Binder mutations against a Clostridium AraC-family regulator

The target was an AraC-family transcriptional regulator from Clostridium with only a helix-turn-helix domain; the sequence used may be one domain of the protein.

Target sequence: MSYTEKKIEGGSNFNMNYDTCIEKSIEYIERNLNKKIELEGLAEKAFLSKYHFHRVFHAIVGEPVGEYVRKRRLSEAASELVNTDDKIVNIALKYQFSSQESFTKAFKKLYGIPPREFRKNKINITPISSKNKITNMLSIAA

The site was a mostly helical patch of aromatic, polar and charged side chains, faced by the second and third helices of a 90-residue minibinder.

Starting binder: PSERAREILREIEAFQKAAPEMLKNLNAEEAQAAFDELLGALQQKNKEAYESAETEEEKAEFKALYKQLNKDDEEFQKALKEKEEAEANQ

The predicted pose of the binder on its target:
Amino acid sequence: MSYTEKKIEGGSNFNMNYDTCIEKSIEYIERNLNKKIELEGLAEKAFLSKYHFHRVFHAIVGEPVGEYVRKRRLSEAASELVNTDDKIVNIALKYQFSSQESFTKAFKKLYGIPPREFRKNKINITPISSKNKITNMLSIAA
Amino acid sequence: PSERAREILREIEAFQKAAPEMLKNLNAEEAQAAFDELLGALQQKNKEAYESAETEEEKAEFKALYKQLNKDDEEFQKALKEKEEAEANQ
């Protein structure tokens, strides 16, 4: 039996259990979106080289860890824009953007409209997303 | 230094000697896969040693080995990128 077949038939990846490591890393990220996340610290807790951690995260999750964190932070920020009256600059800083300008750029790239407009549309009837834009247009036409 | 730390260090030293041979004998994709297989095993062994350590001195030993493996991976990634560029220019 070949070395490769033995590793596959061994069943558990207990020497290289990357799935569990990545799941715990995601749990950590999710609990700390509004705090500084040091990616090197994340890898260190898993005892993976930071470079190896990035390769493993990308392979399992399908996107780089930095992109995952940024998208999740923007999603939480979008929820706060709709559900609170907090200043946009404070929401940006809460989710670890260096400035309102950097936050606005990232937010527009992900959602297609700036944060101020996203918040305003909560007041208009329907939240804006790619699906909500379609619903919003149908609502106006009725 | 603990017996466990000396064992892991000897394995790291063998790994360091093997890495240039991977780059020499394999294409970039194969070299990355071979490197990651051995690196993964060493990282897991070092993690288990750290978790079993009873003194702060022992924990520091395994943290130092972690830092060495991190540096070894960084150096390998640089060498791998140079290999990929050379292959693309052929």

All structures and binding effects described here were computed, and none was measured. Each variant was made from the working design, the best binder up to that point, and compared with it. Mutated residues always belong to the binder.

1. The first variant had valine in place of Asp36, serine in place of Gln43, phenylalanine in place of Tyr66 and asparagine in place of Asp73. Both aspartates had formed salt bridges with target Arg55, while Gln43 had hydrogen-bonded to target Ser49 and His52, and Tyr66 to the backbone of target Leu48. It ranked far worse than the starting binder. No reliable pose emerged, perhaps because so many polar contacts were disturbed together.

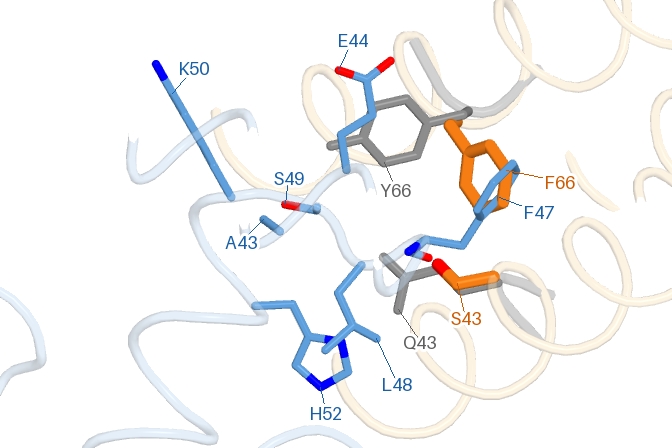
Phenylalanine in place of Tyr66 and serine in place of Gln43, laid onto the earlier pose near target Phe47, Leu48 and His52, with old side chains gray, new ones orange and target residues blue. Here and below, any dashes link polar atoms that lie close in one sampled model; the description keeps to bonds found in a majority of the models.

2. Aspartate went in place of Glu37, threonine in place of Gly40, glutamine in place of Glu74 and alanine in place of Gln77. Glu37 had lacked a steady partner, Gly40 had grazed target Tyr18 and His52, and the other two had rested against target Tyr51. This variant came out behind in the prediction. Thr40 gained packing and a hydrogen bond with target Tyr18, Gln74 kept the old contacts, and Asp37 and Ala77 made no lasting ones. Lost packing at position 77 may have contributed, but was not isolated.

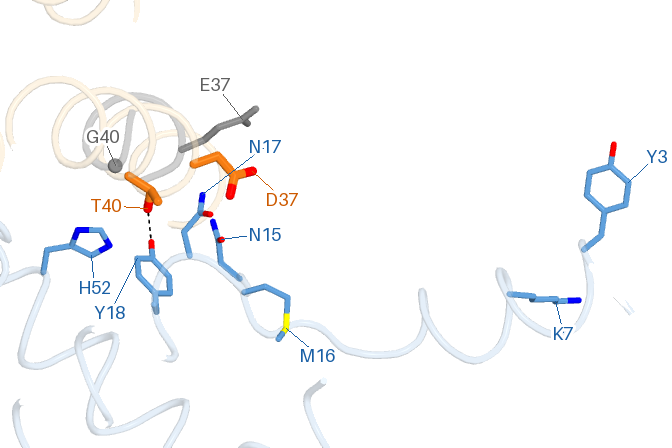
Threonine in place of Gly40 and aspartate in place of Glu37, with target Lys7, Tyr18 and His52.

3. The sole mutation was leucine in place of Tyr66, which had lain against target Glu44, Phe47 and Leu48 and hydrogen-bonded to the Leu48 backbone. The variant ranked better and became the working design. Leucine kept all three packing partners without the hydrogen bond, and binder Asn70 gained contact with target Tyr51. A smaller nonpolar side chain may have let the third helix settle more comfortably.

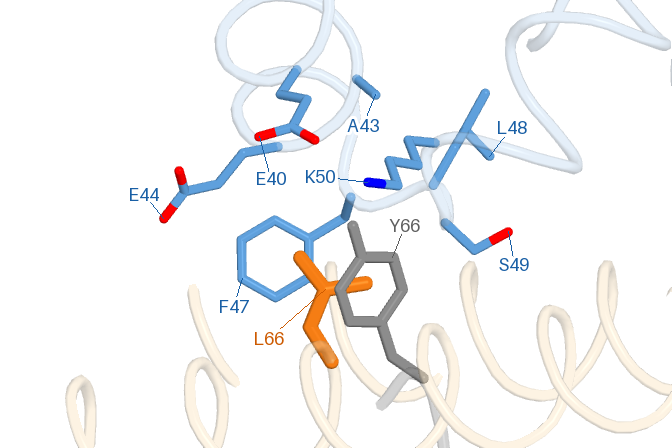
Leucine in place of Tyr66, with target Glu44, Phe47 and Leu48.

4. This variant combined glutamate in place of Asp36, valine in place of Gly40, leucine in place of Gln43 and phenylalanine in place of Asn70. Asp36 had paired with target Arg55, Gly40 had brushed target Tyr18 and His52, and Gln43 and Asn70 had hydrogen-bonded to the target backbone at Ser49 and Lys50, respectively. The prediction put it far behind. It could not be placed with confidence, plausibly because nonpolar groups cannot satisfy those backbone partners.

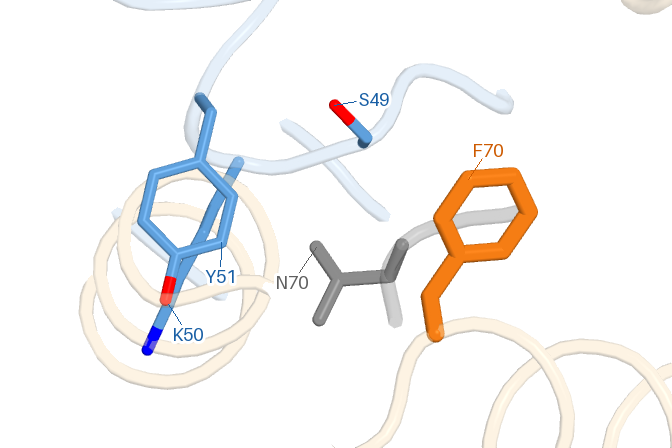
Phenylalanine in place of Asn70, overlaid on the earlier pose beside target Ser49, Lys50 and Tyr51.

5. Glutamate was tried in place of Asn70, which had touched target Ser49 and Tyr51 and hydrogen-bonded to the target's Lys50 backbone. The ranking hardly moved, and the working design stayed. Glu70 preserved these contacts and added packing against Lys50 but no salt bridge, suggesting that either polar side chain could serve.

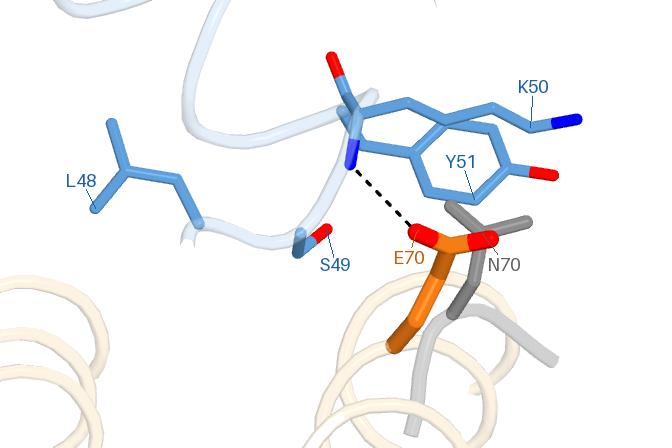
Glutamate in place of Asn70, with target Ser49, Lys50 and Tyr51.

6. Alanine went in place of Asp36, a salt-bridge partner of target Arg55. This variant was expected to be a far weaker binder, and it had no dependable pose. Alanine cannot pair with a positive charge, so the result pointed to that salt bridge as an anchor that binder Asp73 could not replace alone.

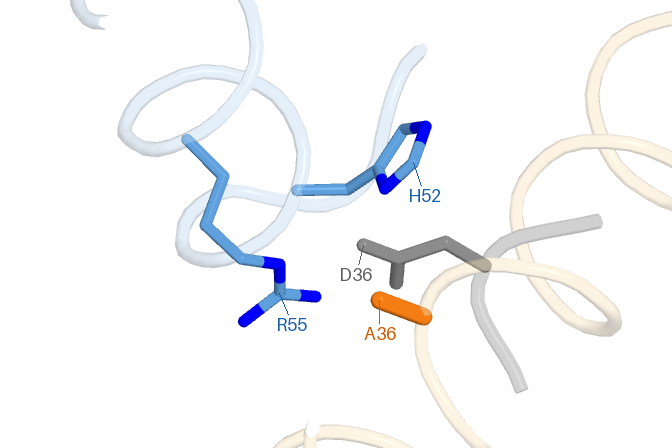
Alanine in place of Asp36, with target His52 and Arg55.

7. Alanine in place of Asp36 was joined by leucine in place of Phe35, phenylalanine in place of Lys63 and glutamine in place of Asp73. The aspartates had paired with target Arg55, while Phe35 had only skimmed that arginine, and Lys63 target Phe47. The combination ranked far worse, with its placement uncertain. Since the Asp36 mutation had done as much alone, little could be learned about the others.

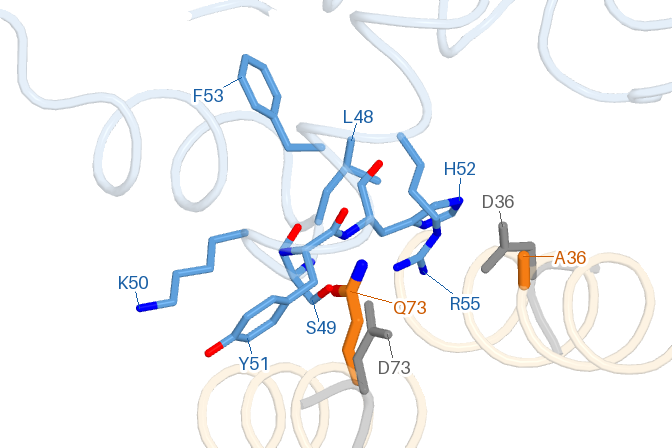
Glutamine in place of Asp73 and alanine in place of Asp36, overlaid on the earlier pose near target His52 and Arg55.

8. The mutation here was arginine in place of Gln44, which had hydrogen-bonded to target Asn17. It came out about level and was not kept. Arg44 leaned on target Phe14 instead, apparently an even trade at the edge of the interface.

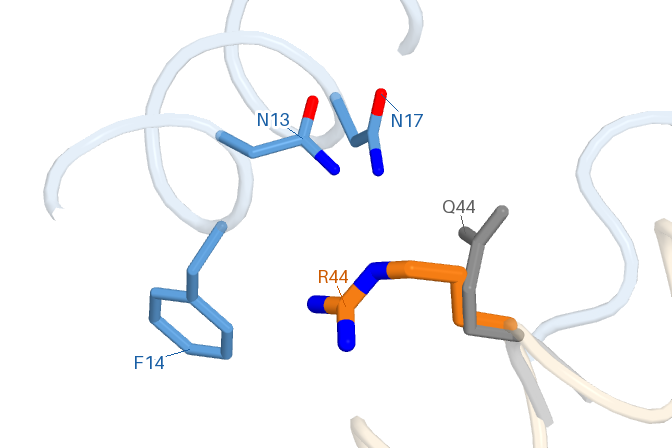
Arginine in place of Gln44, with target Phe14 and Asn17.

9. Methionine stood in place of Leu39, which had packed against target His52. The variant fell far behind in the prediction. Met39 made no steady contact, binder Gln43 lost its hydrogen bond to His52 while gaining contacts with target Ser49, and binder Asn46 and Leu66 lost packing with target Phe47 and Glu44, respectively. Leucine's branched shape probably supported the fit around the histidine in a way that flexible methionine could not.

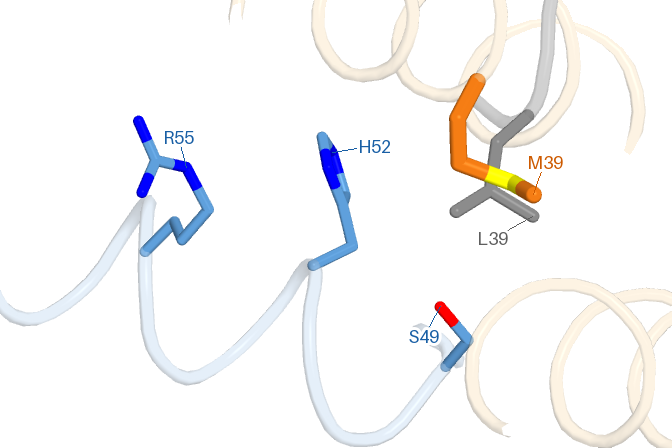
Methionine in place of Leu39, with target Ser49, His52 and Arg55.

10. This variant carried glutamate in place of Gln43, arginine in place of Gln44, tyrosine in place of Leu66 and aspartate in place of Asn70. On the target, Gln43 had contacted Leu48, Ser49 and His52; Gln44, Asn17; Leu66, Glu44, Phe47 and Leu48; and Asn70, Ser49 through Tyr51. It ranked about the same and was set aside. Glu43 added packing against target His52, Asp70 formed a salt bridge with target Lys50, Tyr66 regained its backbone hydrogen bond, and Arg44 scarcely reached target Asn17. The new contacts of the acids may have offset the return to the less favored tyrosine.

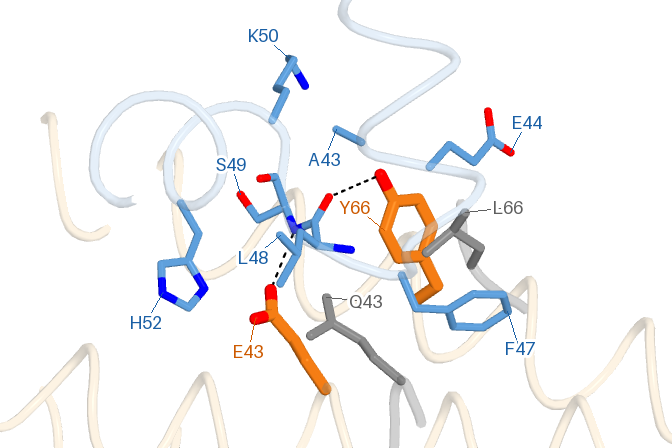
Tyrosine in place of Leu66 and glutamate in place of Gln43, with target Phe47, Leu48 and His52.

11. Phenylalanine was put in place of Gln77, which had made only glancing contact with target Tyr51 and Arg55. A weaker binder was predicted. The new ring lay against Tyr51, but binder Asn70 and Asp73 lost their packing there, and binder Gln44 lost its hydrogen bond to target Asn17. The bulky group may have displaced more useful contacts.

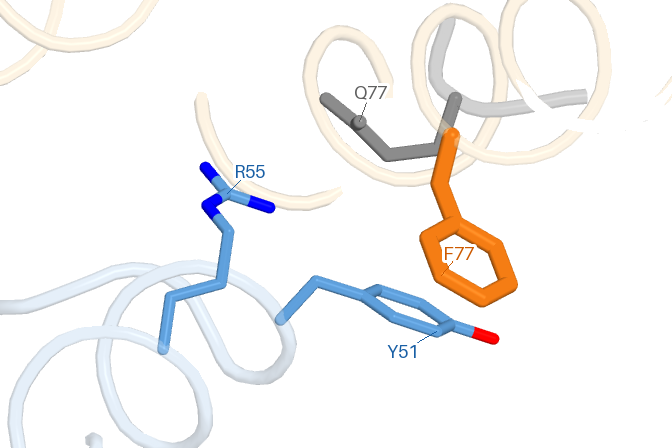
Phenylalanine in place of Gln77, with target Tyr51 and Arg55.

12. The mutations were glutamine in place of Leu39, phenylalanine in place of Lys47, lysine in place of Asp73 and aspartate in place of Gln77. Leu39 had touched target His52, and Lys47 target Phe47; Asp73 had engaged target Ser49, Tyr51, His52 and Arg55, with Gln77 at the fringe. The variant ranked far worse and had no well-defined binding mode. Lysine facing the target's arginine was likely repulsive, although losing Leu39 could also account for the result.

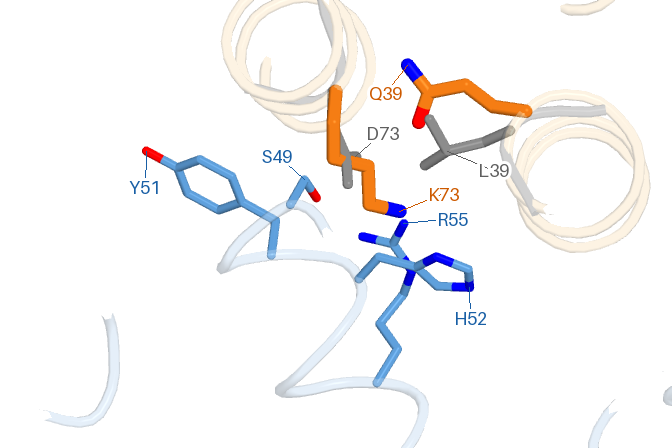
Lysine in place of Asp73 and glutamine in place of Leu39, overlaid on the earlier pose near target His52 and Arg55.

13. Isoleucine went in place of Glu74, which had both packed against and hydrogen-bonded to target Tyr51. This variant ranked worse. Ile74 kept only the packing, and binder Asn70 and Asp73 lost theirs with Tyr51 as binder Gln77 gained it. Either the missing hydrogen bond or crowding by a branched side chain could have been responsible.

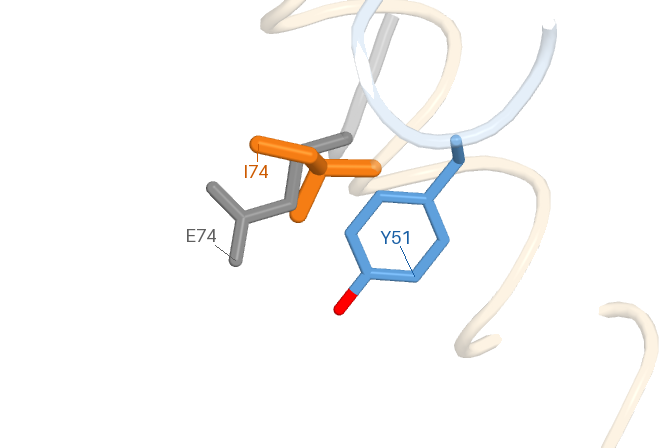
Isoleucine in place of Glu74, with target Tyr51.

14. This variant had arginine in place of Gln16, glutamate in place of Ala18, and glutamate in place of both Gln43 and Asn70. The first two sat on the first helix without steady target contacts; Gln43 had met target Leu48, Ser49 and His52, and Asn70 target Ser49 through Tyr51. It came out ahead in the prediction, and all four mutations entered the working design. Glu43 and Glu70 kept the hydrogen bonds and added packing against target His52 and Lys50, respectively, while Arg16 and Glu18 stayed unengaged. Binder Lys63 gained contact with target Phe47, as binder Gln44 and Leu66 let go of target Asn17 and Glu44. Glu70 alone had been neutral, making Glu43 a plausible contributor, though no variant isolated it.

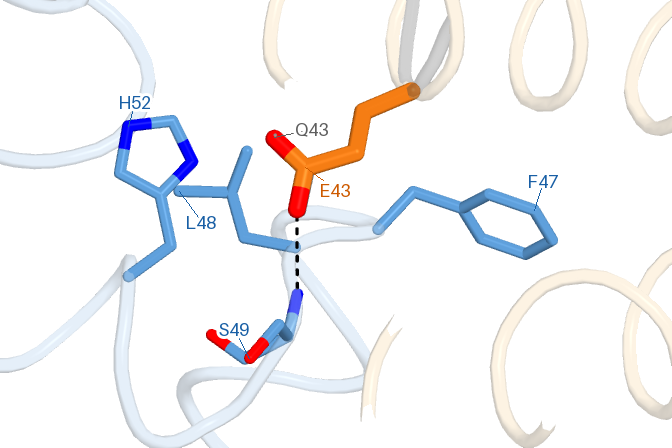
Glutamate in place of Gln43, with the old binder laid onto the new pose near target Leu48, Ser49 and His52.

15. Proline went in place of Asp36, leucine in place of Glu37, histidine in place of Leu66 and lysine in place of Glu70. Their target partners had been, in order, Arg55; Lys7; Phe47 and Leu48; and Ser49 through Tyr51. Much weaker binding was expected, and no trustworthy pose was found. Proline removed the aspartate's charge and may have distorted the second helix, while Lys70 could have repelled target Lys50.

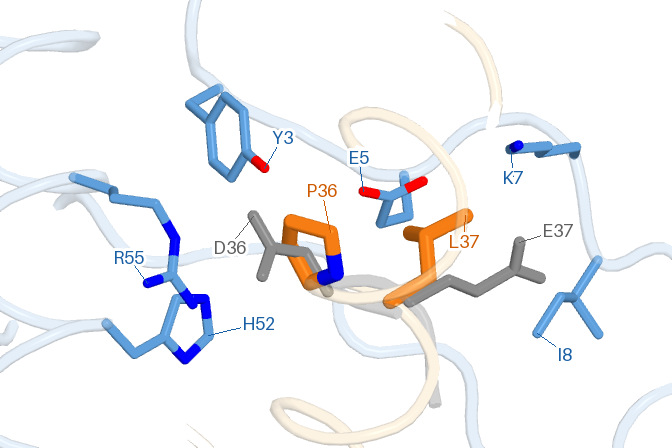
Leucine in place of Glu37 and proline in place of Asp36, overlaid on the earlier pose near target Lys7 and Arg55.

16. This variant combined glutamate in place of Gln32, aspartate in place of Ala33, histidine in place of Leu39 and methionine in place of Glu43. Gln32 had rested on target Arg55, Ala33 had lacked a regular partner, and Leu39 and Glu43 had both contacted target His52. It ranked far worse. Its position on the target was unresolved, and changing two partners of that histidine together was a likely cause.

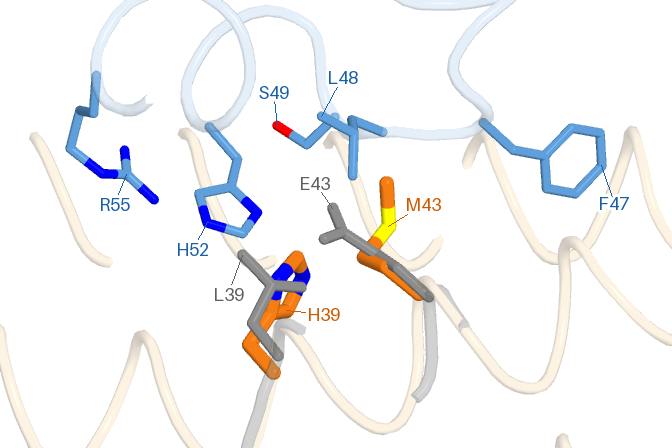
Methionine in place of Glu43 and histidine in place of Leu39, overlaid on the earlier pose near target Ser49 and His52.

17. Alanine was tried in place of Glu74, still a packing and hydrogen-bonding partner of target Tyr51. Predicted binding was essentially unchanged, and the working design retained glutamate. Ala74 touched the ring without a hydrogen bond. That bond therefore seemed dispensable, and isoleucine's earlier cost more likely came from its shape, although the two were tested in different working designs.

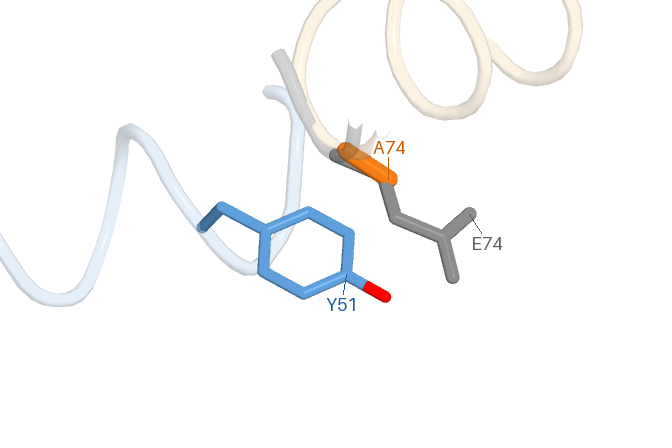
Alanine in place of Glu74, with target Tyr51.

18. Leucine stood in place of Glu43, which had packed against target Leu48 and His52 and hydrogen-bonded to that histidine and the target's Ser49 backbone. The variant came out far behind in the prediction, with no convincing pose. Leucine can make neither hydrogen bond, whereas glutamine and glutamate made both, so this position appeared to need a polar tip.

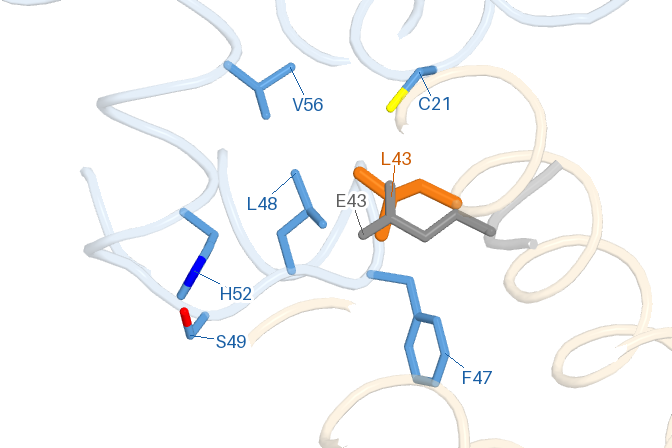
Leucine in place of Glu43, with target Leu48, Ser49 and His52.

The best design overall was variant 14, which carried Leu66 from variant 3 along with Arg16, Glu18, Glu43 and Glu70. It ranked far better than the starting binder, and its interface was predicted with confidence.

Final binder: PSERAREILREIEAFRKEAPEMLKNLNAEEAQAAFDELLGALEQKNKEAYESAETEEEKAEFKALLKQLEKDDEEFQKALKEKEEAEANQ

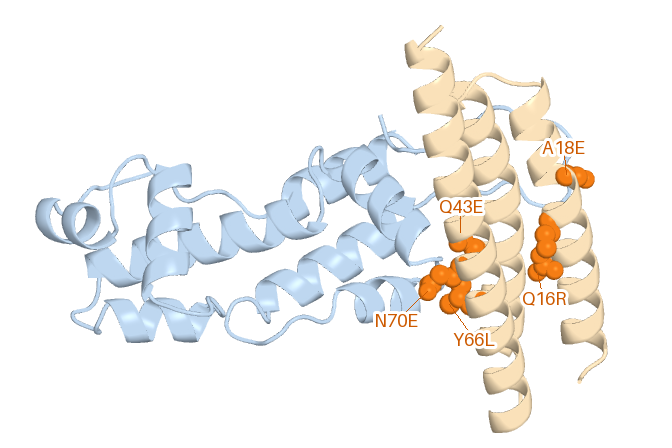
The whole final complex, with the target pale blue, the binder pale orange and side chains that differ from the start as orange spheres.

The predictions favored a binder that met the target stretch from Phe47 to Arg55 with closely fitted polar and nonpolar groups. The clearest preferences lay on the second helix: aspartate at 36 to pair with target Arg55, leucine at 39 against target His52, and glutamate or glutamine at 43 to hydrogen-bond with target His52 and Ser49. On the third helix, leucine at 66 was preferred to tyrosine beside target Phe47 and Leu48, and either asparagine or glutamate at 70 reached the backbone of target Lys50. Binder Asp73 looked worth keeping for its hydrogen bonds and second salt bridge to the arginine, though it was never mutated alone. Positions 44 and 74 tolerated arginine and alanine, respectively. The predictions disfavored removing the acid at 36, placing even methionine at 39, making 43 nonpolar, and setting bulky hydrophobic side chains against target Tyr51 from positions 74 or 77.